# Side-chain requirements of an antibody Fv against a Kocuria BON domain-containing protein

The site on this Kocuria BON domain-containing protein posed a problem of mixed chemistry. Across a helix, several strands and their loops, arginines and acidic residues lay among nonpolar side chains. A binder had to cover the hydrophobic surface without leaving buried charges short of partners.

Target sequence: MTVITRTARPTATPVRDDVLRSLSARGIAVSSADVLSEGREWSVVVSGRPAALTETEVRIAVWNTVLNHTAVHGLPEPVDGVRIRLDG

Starting Fv: VH: EVQLVESGGGLVQPGGSLRLSCATSGFTFSNYWMSWVRQAPGKGLVWIGEVNPDGSKTNYTPSLKDQFTISRDNAKNTLYLQMNSLRAEDTAVYYCTRDPIPLIPSSGDNTEYWGQGTLVTVSS VL: DIQMTQSPSSLSASVGDRVTITCRASQDVLRFLNWYQQKPGKAPKLLIYYAKKLESGVPSRFSGSGSGTDFTFTISSLQPEDIATYYCQQDLSYPYTFGQGTKLEIK

Backbone model:
């Protein structure tokens, strides 16, 4: 096992992982999530959702989940966009 | 170079039907959501609907849903709009659009494109 | 459907003027608000998405602001090539509705 230990600045990867995990727990499957500009812009493709959720409710859920986890991780709000497409 | 070219417009009588085509080139068609938007002469823009990359899911403006059907043929890189029971109020320029968000990001770019439009005139 | 109401419906301004157009949504659309420019005889062109993010290649004189129900589009210094009709559009909720448009003319 090789461990690289160094002082790291916060990145969007832990935020993306938490967002995907949180959405999966709600039955919202994400096939793609691009996190750009250190979390300032997100592009999310949803591939599945519970039948009880409308497309708008899914968009709001994704948007809220992104904002909540970026705040928990101490990253700036995604001011450059949260773009959400529904494939499923 | 990305191109969207609408065709199939023309003069049609009230109650008639027409199928519009949007021929695409210069990008991976099956990687993008596609939409139709219309604009009556001298009037504003009206979103008609969209279709997802594999063609399995469509969404429409509810008042147009019974009249219009959006489909795509990914083998021919072509988007379609079937229009039925046409009325004078359907007279418009019809645009196809490519949504900027690709299904597979590594295989696409994030740019929105519009065709030049095709005119449909519904008149007796 | 979410109604989008633009104000004013038309305006005239001189080159170099600051131009402001407003858009009001009938329901909260968060930041899912786009601005389009349509020059005479041409297809619309996306200028701004997510309320204030400039599309690639769009001049910095264009800007957007707002969230929720009240949004503003600004041209900081009007240029002759900005003669067009401008539309807002929400893309939170189907159907993706446009405002009625604002026709901008140059004196």
């Amino acid at each position: 096992m090789t461990v690289i230990t160094r002082t790291a600045r916060p990145t969007a990867t832990p935020v993306r992982d938490d967002v995907l995990r949180s959405l999966s727990a709600r039955g919202i499957a994400v096939s793609s999530a691009d996190v750009l500009s250190e979390g300032r812009e997100w592009s999310v493709v949803v591939s599945g959702r519970p039948a009880a959720l409308t497309e708008t409710e899914v968009r709001i859920a994704v948007w809220n989940t992104v904002l909540n986890h970026t705040a928990v991780h101490g990253l700036p709000e995604p001011v450059d966009g949260v773009r959400i497409r529904l494939d499923g | 170079e990305v191109q969207l070219v609408e065709s199939g417009g023309g003069l049609v009588q009230p109650g008639g039907s027409l199928r519009l085509s949007c021929a695409t080139s210069g990008f991976t068609f099956s990687n993008y959501w596609m939409s139709w938007v219309r604009q009556a002469p001298g009037k504003g823009l009206v979103w008609i609907g969209e279709v997802n990359p594999d063609g399995s899911k469509t969404n429409y403006t509810p008042s147009l849903k019974d009249q219009f059907t959006i489909s795509r043929d990914n083998a021919k890189n072509t988007l379609y709009l079937q229009m039925n029971s046409l009325r004078a109020e359907d007279t418009a320029v019809y645009y196809c659009t490519r949504d900027p968000i690709p299904l597979i990001p590594s295989s696409g770019d994030n740019t929105e494109y519009w065709g030049q439009g095709t005119l449909v005139t519904v008149s007796s | 459907d979410i109604q989008m109401t633009q104000s004013p419906s038309s305006l005239s301004a001189s080159v170099g003027d600051r131009v402001t157009i407003t858009c009001r949504a009938s329901q909260d659309v968060l930041r899912f608000l786009n601005w389009y420019q349509q020059k005479p005889g041409k297809a619309p062109k996306l200028l701004i998405y997510y309320a204030k993010k400039l599309e690639s290649g769009v001049p910095s004189r264009f800007s957007g602001s707002g969230s929720g129900t009240d949004f503003t589009f600004t041209i900081s210094s009007l240029q002759p090539e900005d003669i067009a009709t401008y539309y807002c559009q929400q893309d939170l909720s189907y159907p993706y509705t446009f405002g009625q448009g604002t026709k901008l003319e140059i004196k």

Binding was never measured, and all structures and outcomes described here were computed predictions. Numbering is sequential along each chain. Binder residues are marked VH or VL, and unmarked residues belong to the target. Each variant was made from the best design so far.

## The strand face and the helix

The first variant was VH p.Leu103Thr + p.Asn110Tyr. The leucine had rested against target Asp87, and the asparagine had grazed Arg83. This variant was predicted to bind far less tightly than the starting design. No reliable complex emerged, so although the smaller, more polar threonine may have given up useful packing, neither substitution could be singled out.

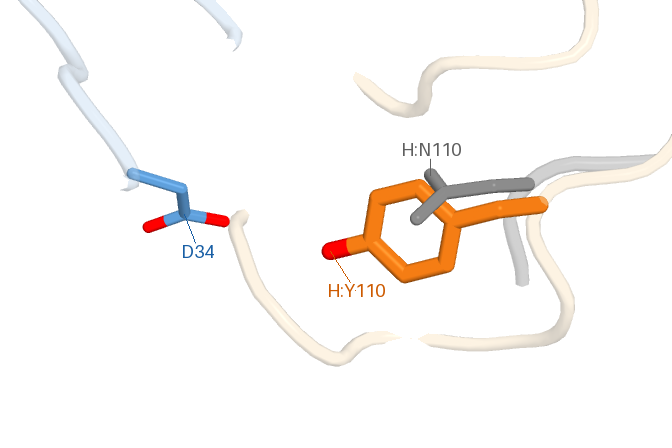
VH p.Asn110Tyr overlaid on the earlier design's pose near Asp34, with the old side chain gray, the new one orange and target residues blue. These views use one predicted model apiece and draw its polar contacts as dashes; the text goes by what most predictions agree on, which may be fewer bonds.

In VL p.Lys52Asp + p.Leu92Glu, the lysine had only brushed Val79, while the leucine had lain against Thr56 and hydrogen-bonded through its backbone to Arg59. The predicted advantage went to the starting design by a wide margin. The variant could not be placed with confidence; burying a carboxylate against the helix may have been costly.

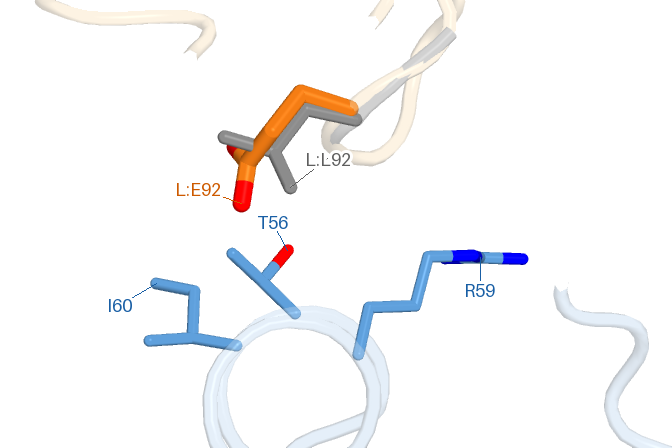
VL p.Leu92Glu overlaid on the earlier design's pose beside target Thr56, Arg59 and Ile60.

VH p.Leu103Tyr + VL p.Tyr49His replaced the leucine beside Asp87 and a framework tyrosine that had hydrogen-bonded to Glu41 and leaned on Arg83. With this pair adopted, the target was expected to be held far more tightly, and both substitutions were carried forward. VH Tyr103 reached Val45 as well as Asp87. VL His49 hydrogen-bonded to Arg83 and the Asp80 backbone, and VL Arg31 gained a bond to the Val79 backbone. Broader aromatic coverage, better polar pairing or both probably contributed.

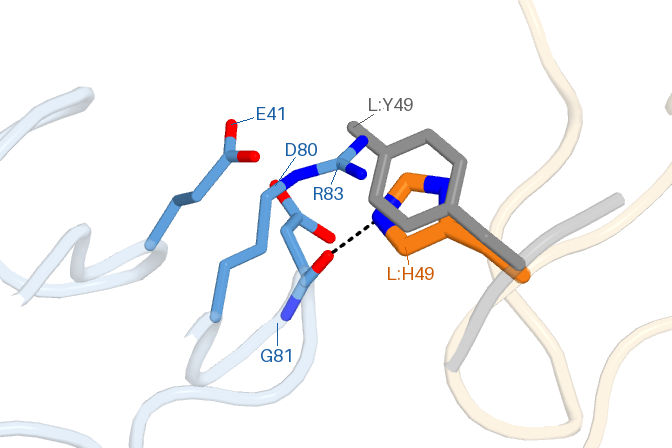
VL p.Tyr49His among target Glu41, Asp80, Gly81 and Arg83.

VH p.Lys57Arg + VL p.Ser93Leu altered a lysine touching Gly88 and a serine hydrogen-bonded to Thr56. The variant was predicted to bind much more weakly than the best design so far, and its binding geometry was uncertain. Leucine has no hydroxyl to offer Thr56, a plausible cause, although the bulkier arginine could also have interfered.

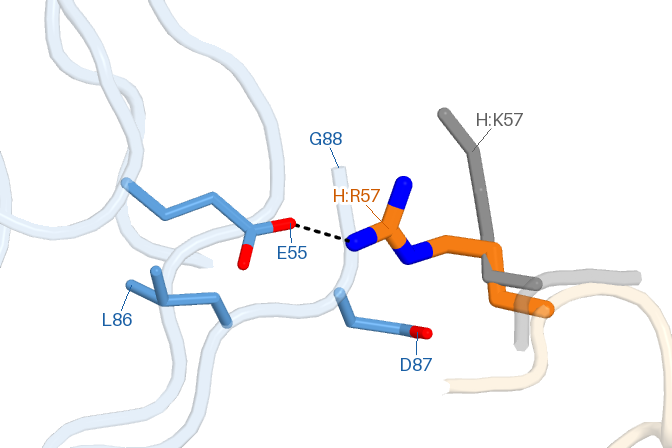
VH p.Lys57Arg near target Glu55, Leu86, Asp87 and Gly88.

In VH p.Pro100Thr + p.Ile101Phe, both original residues had contacted Arg83, and the isoleucine also Arg85. The computed comparison was roughly a tie, so the best design so far was retained. The threonine hydrogen-bonded to Arg83, whereas the phenylalanine merely skimmed Ser43. A polar gain may have offset lost packing against the arginines.

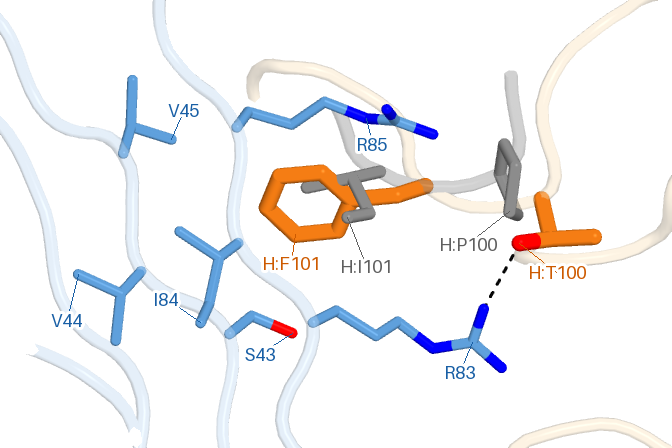
VH p.Pro100Thr + p.Ile101Phe beside target Ser43, Val45, Arg83 and Arg85.

## The VL contacts and neighbouring VH loops

VL p.Leu92Arg + p.Tyr94Phe changed the leucine beside Thr56 and Arg59, along with a tyrosine that had touched Glu55 and hydrogen-bonded to Arg59. Were these adopted, the predicted hold on the target would be far weaker. No dependable pose was found. Placing a positive charge near Arg59 while removing one of its hydroxyl partners may have been unfavorable on both counts.

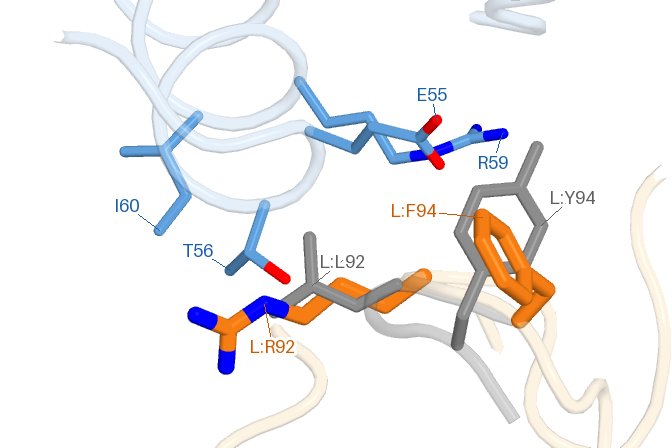
VL p.Leu92Arg + p.Tyr94Phe facing target Glu55, Thr56, Arg59 and Ile60.

VL p.Arg31Ile + p.Phe32Tyr replaced the arginine bonded to the Val79 backbone and a phenylalanine set against Trp63 and Ile84. This variant was modelled as binding far less tightly than the best design so far. Its contacts could not be established, but isoleucine cannot form a side-chain hydrogen bond, and the added hydroxyl may have suited the nonpolar patch poorly.

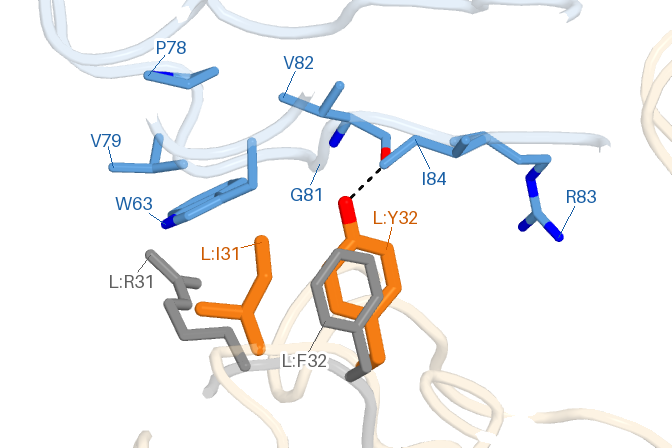
VL p.Arg31Ile + p.Phe32Tyr near target Trp63, Val79 and Ile84.

VL p.Arg31Lys + p.His49Tyr exchanged the same arginine, together with the histidine bonded to Asp80 and Arg83. The best design so far had a large predicted advantage. The lysine found no lasting partner, and the tyrosine returned to Glu41, still touching Arg83 but lacking the histidine's hydrogen bonds. Poorer anchoring around Val79 and Asp80 was a likely explanation.

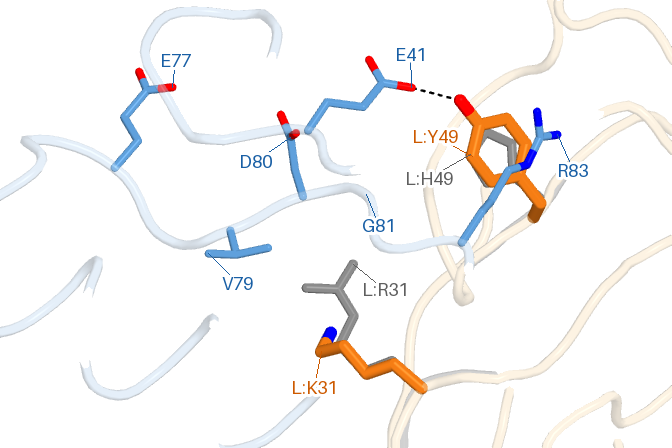
VL p.Arg31Lys + p.His49Tyr with target Glu41, Val79, Asp80 and Arg83.

VH p.Ile101Val + VL p.Arg31Lys shortened the isoleucine lying against Arg83 and Arg85 and again replaced the arginine bonded to Val79. With these adopted, the target was expected to be held more tightly, and both were kept. The valine preserved contact with both target arginines, while the lysine formed a salt bridge with Glu77, although VH Glu50 lost its bridge to Arg85. Either the new ion pair or a better fit of valine could have helped. The result also suggested that the preceding variant had suffered mainly from losing VL His49.

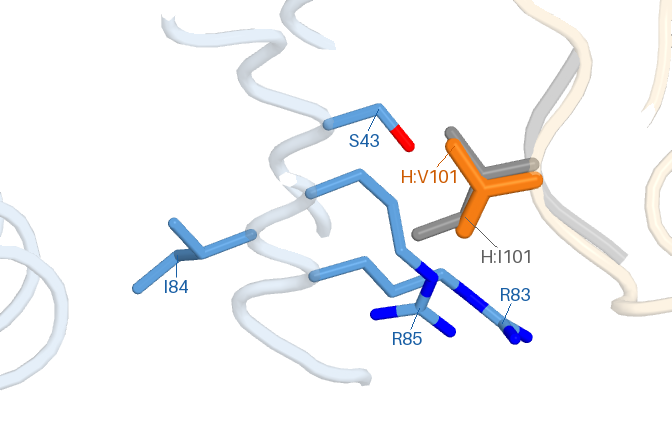
VH p.Ile101Val beside target Ser43, Arg83, Ile84 and Arg85.

In VH p.Asn59Glu + p.Asn110Tyr, the first asparagine had made no persistent contact, and the second had only glanced off Ser43 and Arg83. The variant was predicted to bind more tightly than the best design so far and took its place. VH Tyr110 spread across Leu36, Ser43 and Arg83, and VH Trp33 gained a hydrogen bond to the Leu86 backbone. Because the glutamate sat near the like-charged Glu55, the tyrosine seemed the likelier contributor, though it was not tested alone. Its acceptance here pointed to VH Thr103 as the first variant's probable liability.

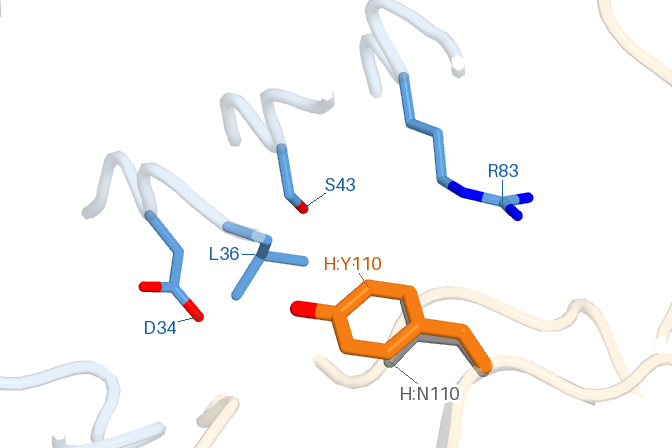
VH p.Asn110Tyr with target Asp34, Leu36, Ser43 and Arg83.

## The Asp34 strand and the helical face

VH p.Pro105Ser + VL p.Leu92Trp replaced a proline resting on Asp34 and the leucine that by now touched both Thr56 and Ile60. The computed advantage lay heavily with the best design so far. The serine hydrogen-bonded to Ser32. The tryptophan kept the backbone bond to Arg59 and lay against Arg59 and Ile60, but left Thr56, while VH Trp33 lost its bond to Leu86. The large indole may have shifted the interface, or removing proline may have loosened the loop.

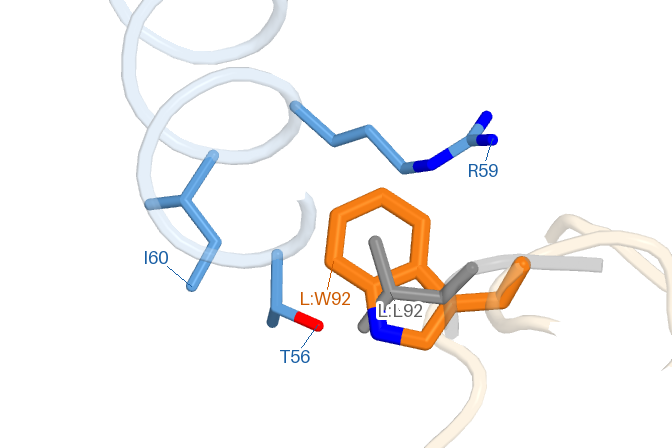
VL p.Leu92Trp beside target Thr56, Arg59 and Ile60.

VH p.Asn52Asp + p.Pro105Leu changed an asparagine hydrogen-bonded to Asp87 and the same proline on Asp34. Were this pair adopted, the target would be held far more weakly, according to the prediction. The leucine touched a broad patch including Ser32, Asp34 and Val45, but the aspartate faced Asp87 with a like charge, and VH Trp33 lost its Val45 contact and Leu86 hydrogen bond. Repulsion or displaced neighbours probably outweighed the extra packing.

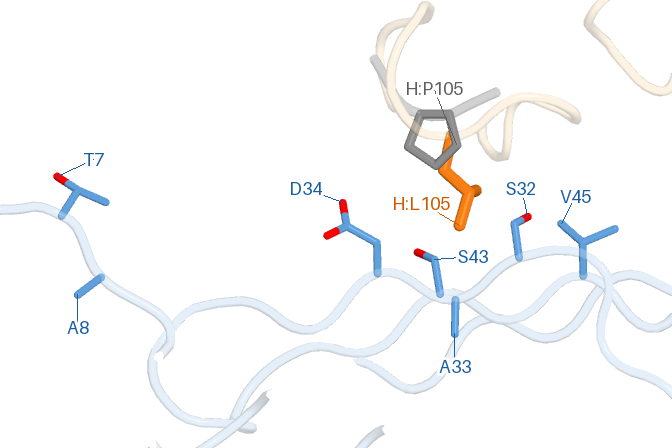
VH p.Pro105Leu among target Ser32, Ala33, Asp34, Ser43 and Val45.

## The surroundings of Trp63 and Asp87

In VL p.Phe32His + p.Tyr50Leu, the phenylalanine had contacted Trp63 and Ile84, and the tyrosine had hydrogen-bonded to Trp63 while covering Val79, Asp80 and Gly81. The variant was predicted to bind far less tightly than the best design so far and gave no trustworthy complex. A more polar ring at one position and the loss of both ring and hydroxyl at the other presumably left Trp63 poorly matched.

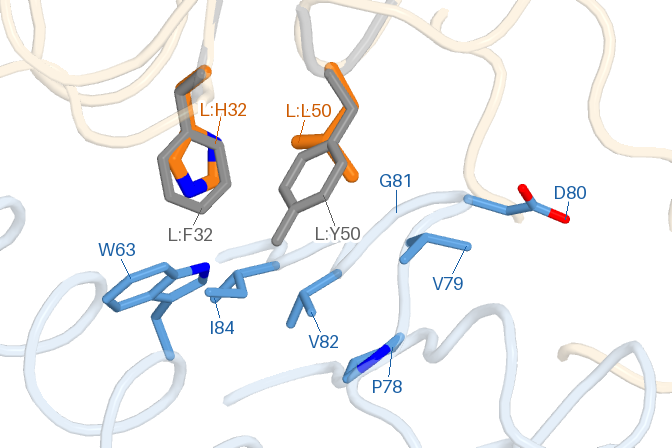
VL p.Phe32His + p.Tyr50Leu overlaid on the earlier design's pose near target Trp63, Val79, Asp80 and Ile84.

VH p.Asn52Tyr + VL p.Ser93Tyr replaced the small hydrogen-bonding partners of Asp87 and Thr56, respectively. The modelled comparison strongly favored the best design so far. VH Tyr52 lay against Leu86 and Asp87 and bonded to the Leu86 backbone, while VL Tyr93 touched Thr56 without a hydrogen bond. VL Phe32 also lost Ile84, suggesting that the added bulk disturbed a close fit.

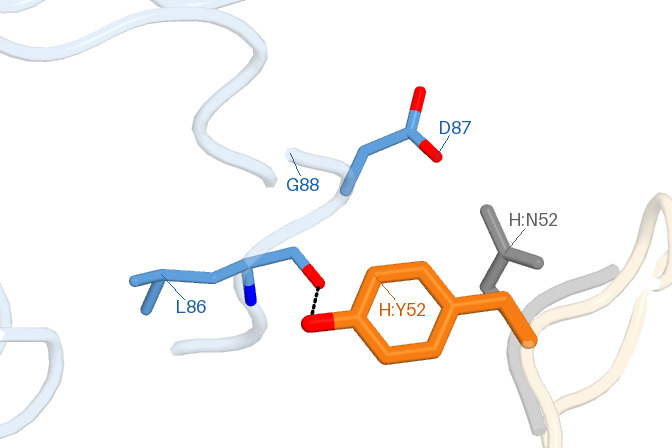
VH p.Asn52Tyr beside target Leu86, Asp87 and Gly88.

In VH p.Trp33Tyr + p.Ser106Asp, the tryptophan had spanned Val45, Arg85, Leu86 and Asp87, whereas the serine had no stable contact. With these adopted, the expected hold on the target would be weaker. The tyrosine added hydrogen bonds to Asp87 but no longer reached Val45, and the aspartate remained unengaged. The indole's breadth may have mattered more than extra polar bonds, although an effect of the new charge could not be excluded.

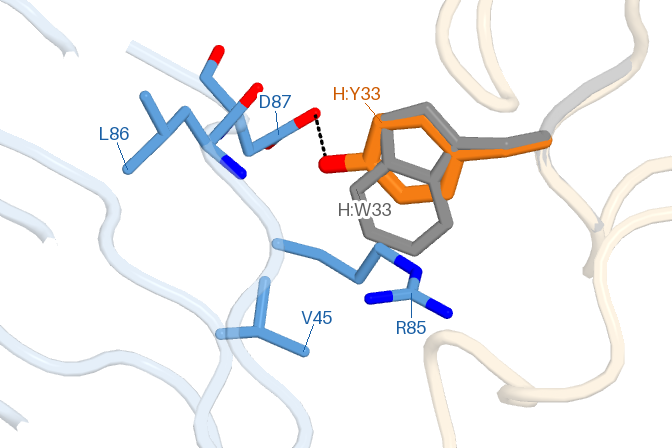
VH p.Trp33Tyr with target Val45, Arg85, Leu86 and Asp87.

VH p.Val101Ile + p.Ser106Thr enlarged the valine against Arg83 and Arg85 and the same unengaged serine. This variant was predicted to bind less tightly than the best design so far. The isoleucine kept both contacts and the threonine made no lasting ones, but VH Tyr110 lost Ser43 and Arg83. The cost therefore seemed indirect, perhaps arising from rearrangement within the loop.

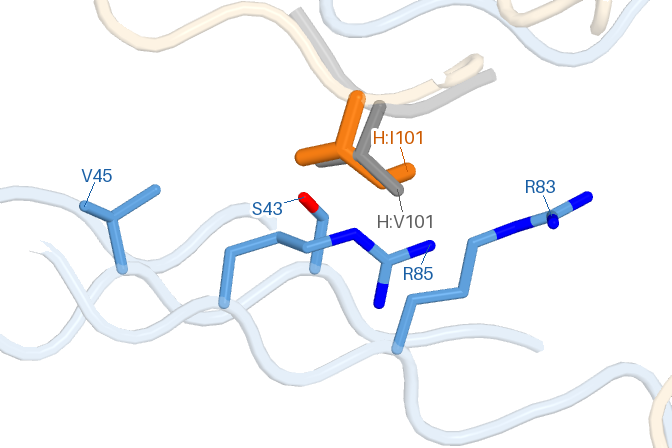
VH p.Val101Ile near target Ser43, Val45, Arg83 and Arg85.

In VL p.Leu30Ile + p.Phe32Trp, both original residues had touched Trp63, and the phenylalanine also Ile84. The predicted advantage went decisively to the best design so far. Both replacements still met Trp63, and the isoleucine added Ile60, but the tryptophan missed Ile84. VL Leu92 and VL Tyr94 also lost packing against Ile60 and Arg59, respectively, which suggested crowding along the helix.

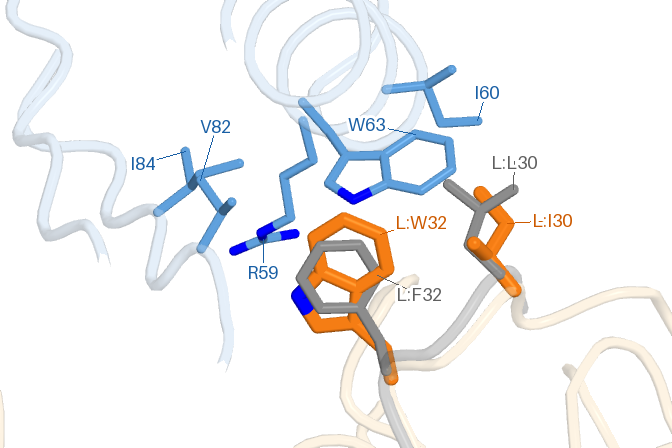
VL p.Leu30Ile + p.Phe32Trp among target Arg59, Ile60, Trp63 and Ile84.

## The interface as a whole

The best design overall carried VH p.Asn59Glu + p.Ile101Val + p.Leu103Tyr + p.Asn110Tyr and VL p.Arg31Lys + p.Tyr49His. Its interface was modelled with confidence, and it was predicted to bind far more tightly than the starting Fv.

Final Fv: VH: EVQLVESGGGLVQPGGSLRLSCATSGFTFSNYWMSWVRQAPGKGLVWIGEVNPDGSKTEYTPSLKDQFTISRDNAKNTLYLQMNSLRAEDTAVYYCTRDPVPYIPSSGDYTEYWGQGTLVTVSS VL: DIQMTQSPSSLSASVGDRVTITCRASQDVLKFLNWYQQKPGKAPKLLIHYAKKLESGVPSRFSGSGSGTDFTFTISSLQPEDIATYYCQQDLSYPYTFGQGTKLEIK

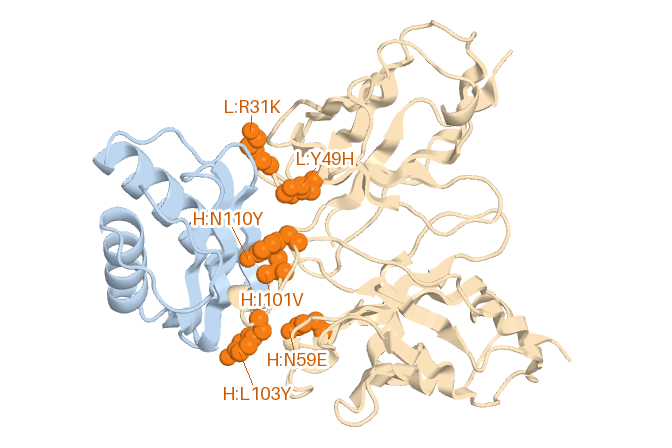
The final complex, with the target pale blue, the binder pale orange and side chains that differ from the start as orange spheres.

On the strand face, the predictions favored broad aromatic side chains: VH Trp33 and VH Tyr103 over Val45 and Asp87, and VH Tyr110 over Leu36, Ser43 and Arg83. Compact VH Val101 lay against the target arginines, VH Asp99 paired with Arg85, neutral VH Asn52 bonded to Asp87, and VH Pro105 rested on Asp34. The acidic loop around Glu77 and Asp80 was best served by VL His49 as a hydrogen-bonding partner, with positive charges at VL Lys31 and VL Lys53.

Along the helix, the predictions favored the original residues: VL Leu30, VL Phe32 and VL Tyr50 around Trp63, a medium-sized nonpolar side chain at VL Leu92, a small hydroxyl at VL Ser93 for Thr56, and VL Tyr94 and VL Tyr96 for Arg59. They disfavored charge or bulk at VL position 92, larger or more polar rings at VL position 32, and acidic or bulky residues at VH position 52. Because substitutions came in pairs, these preferences remained inferences, but new contacts repeatedly failed to compensate for disturbing this arrangement.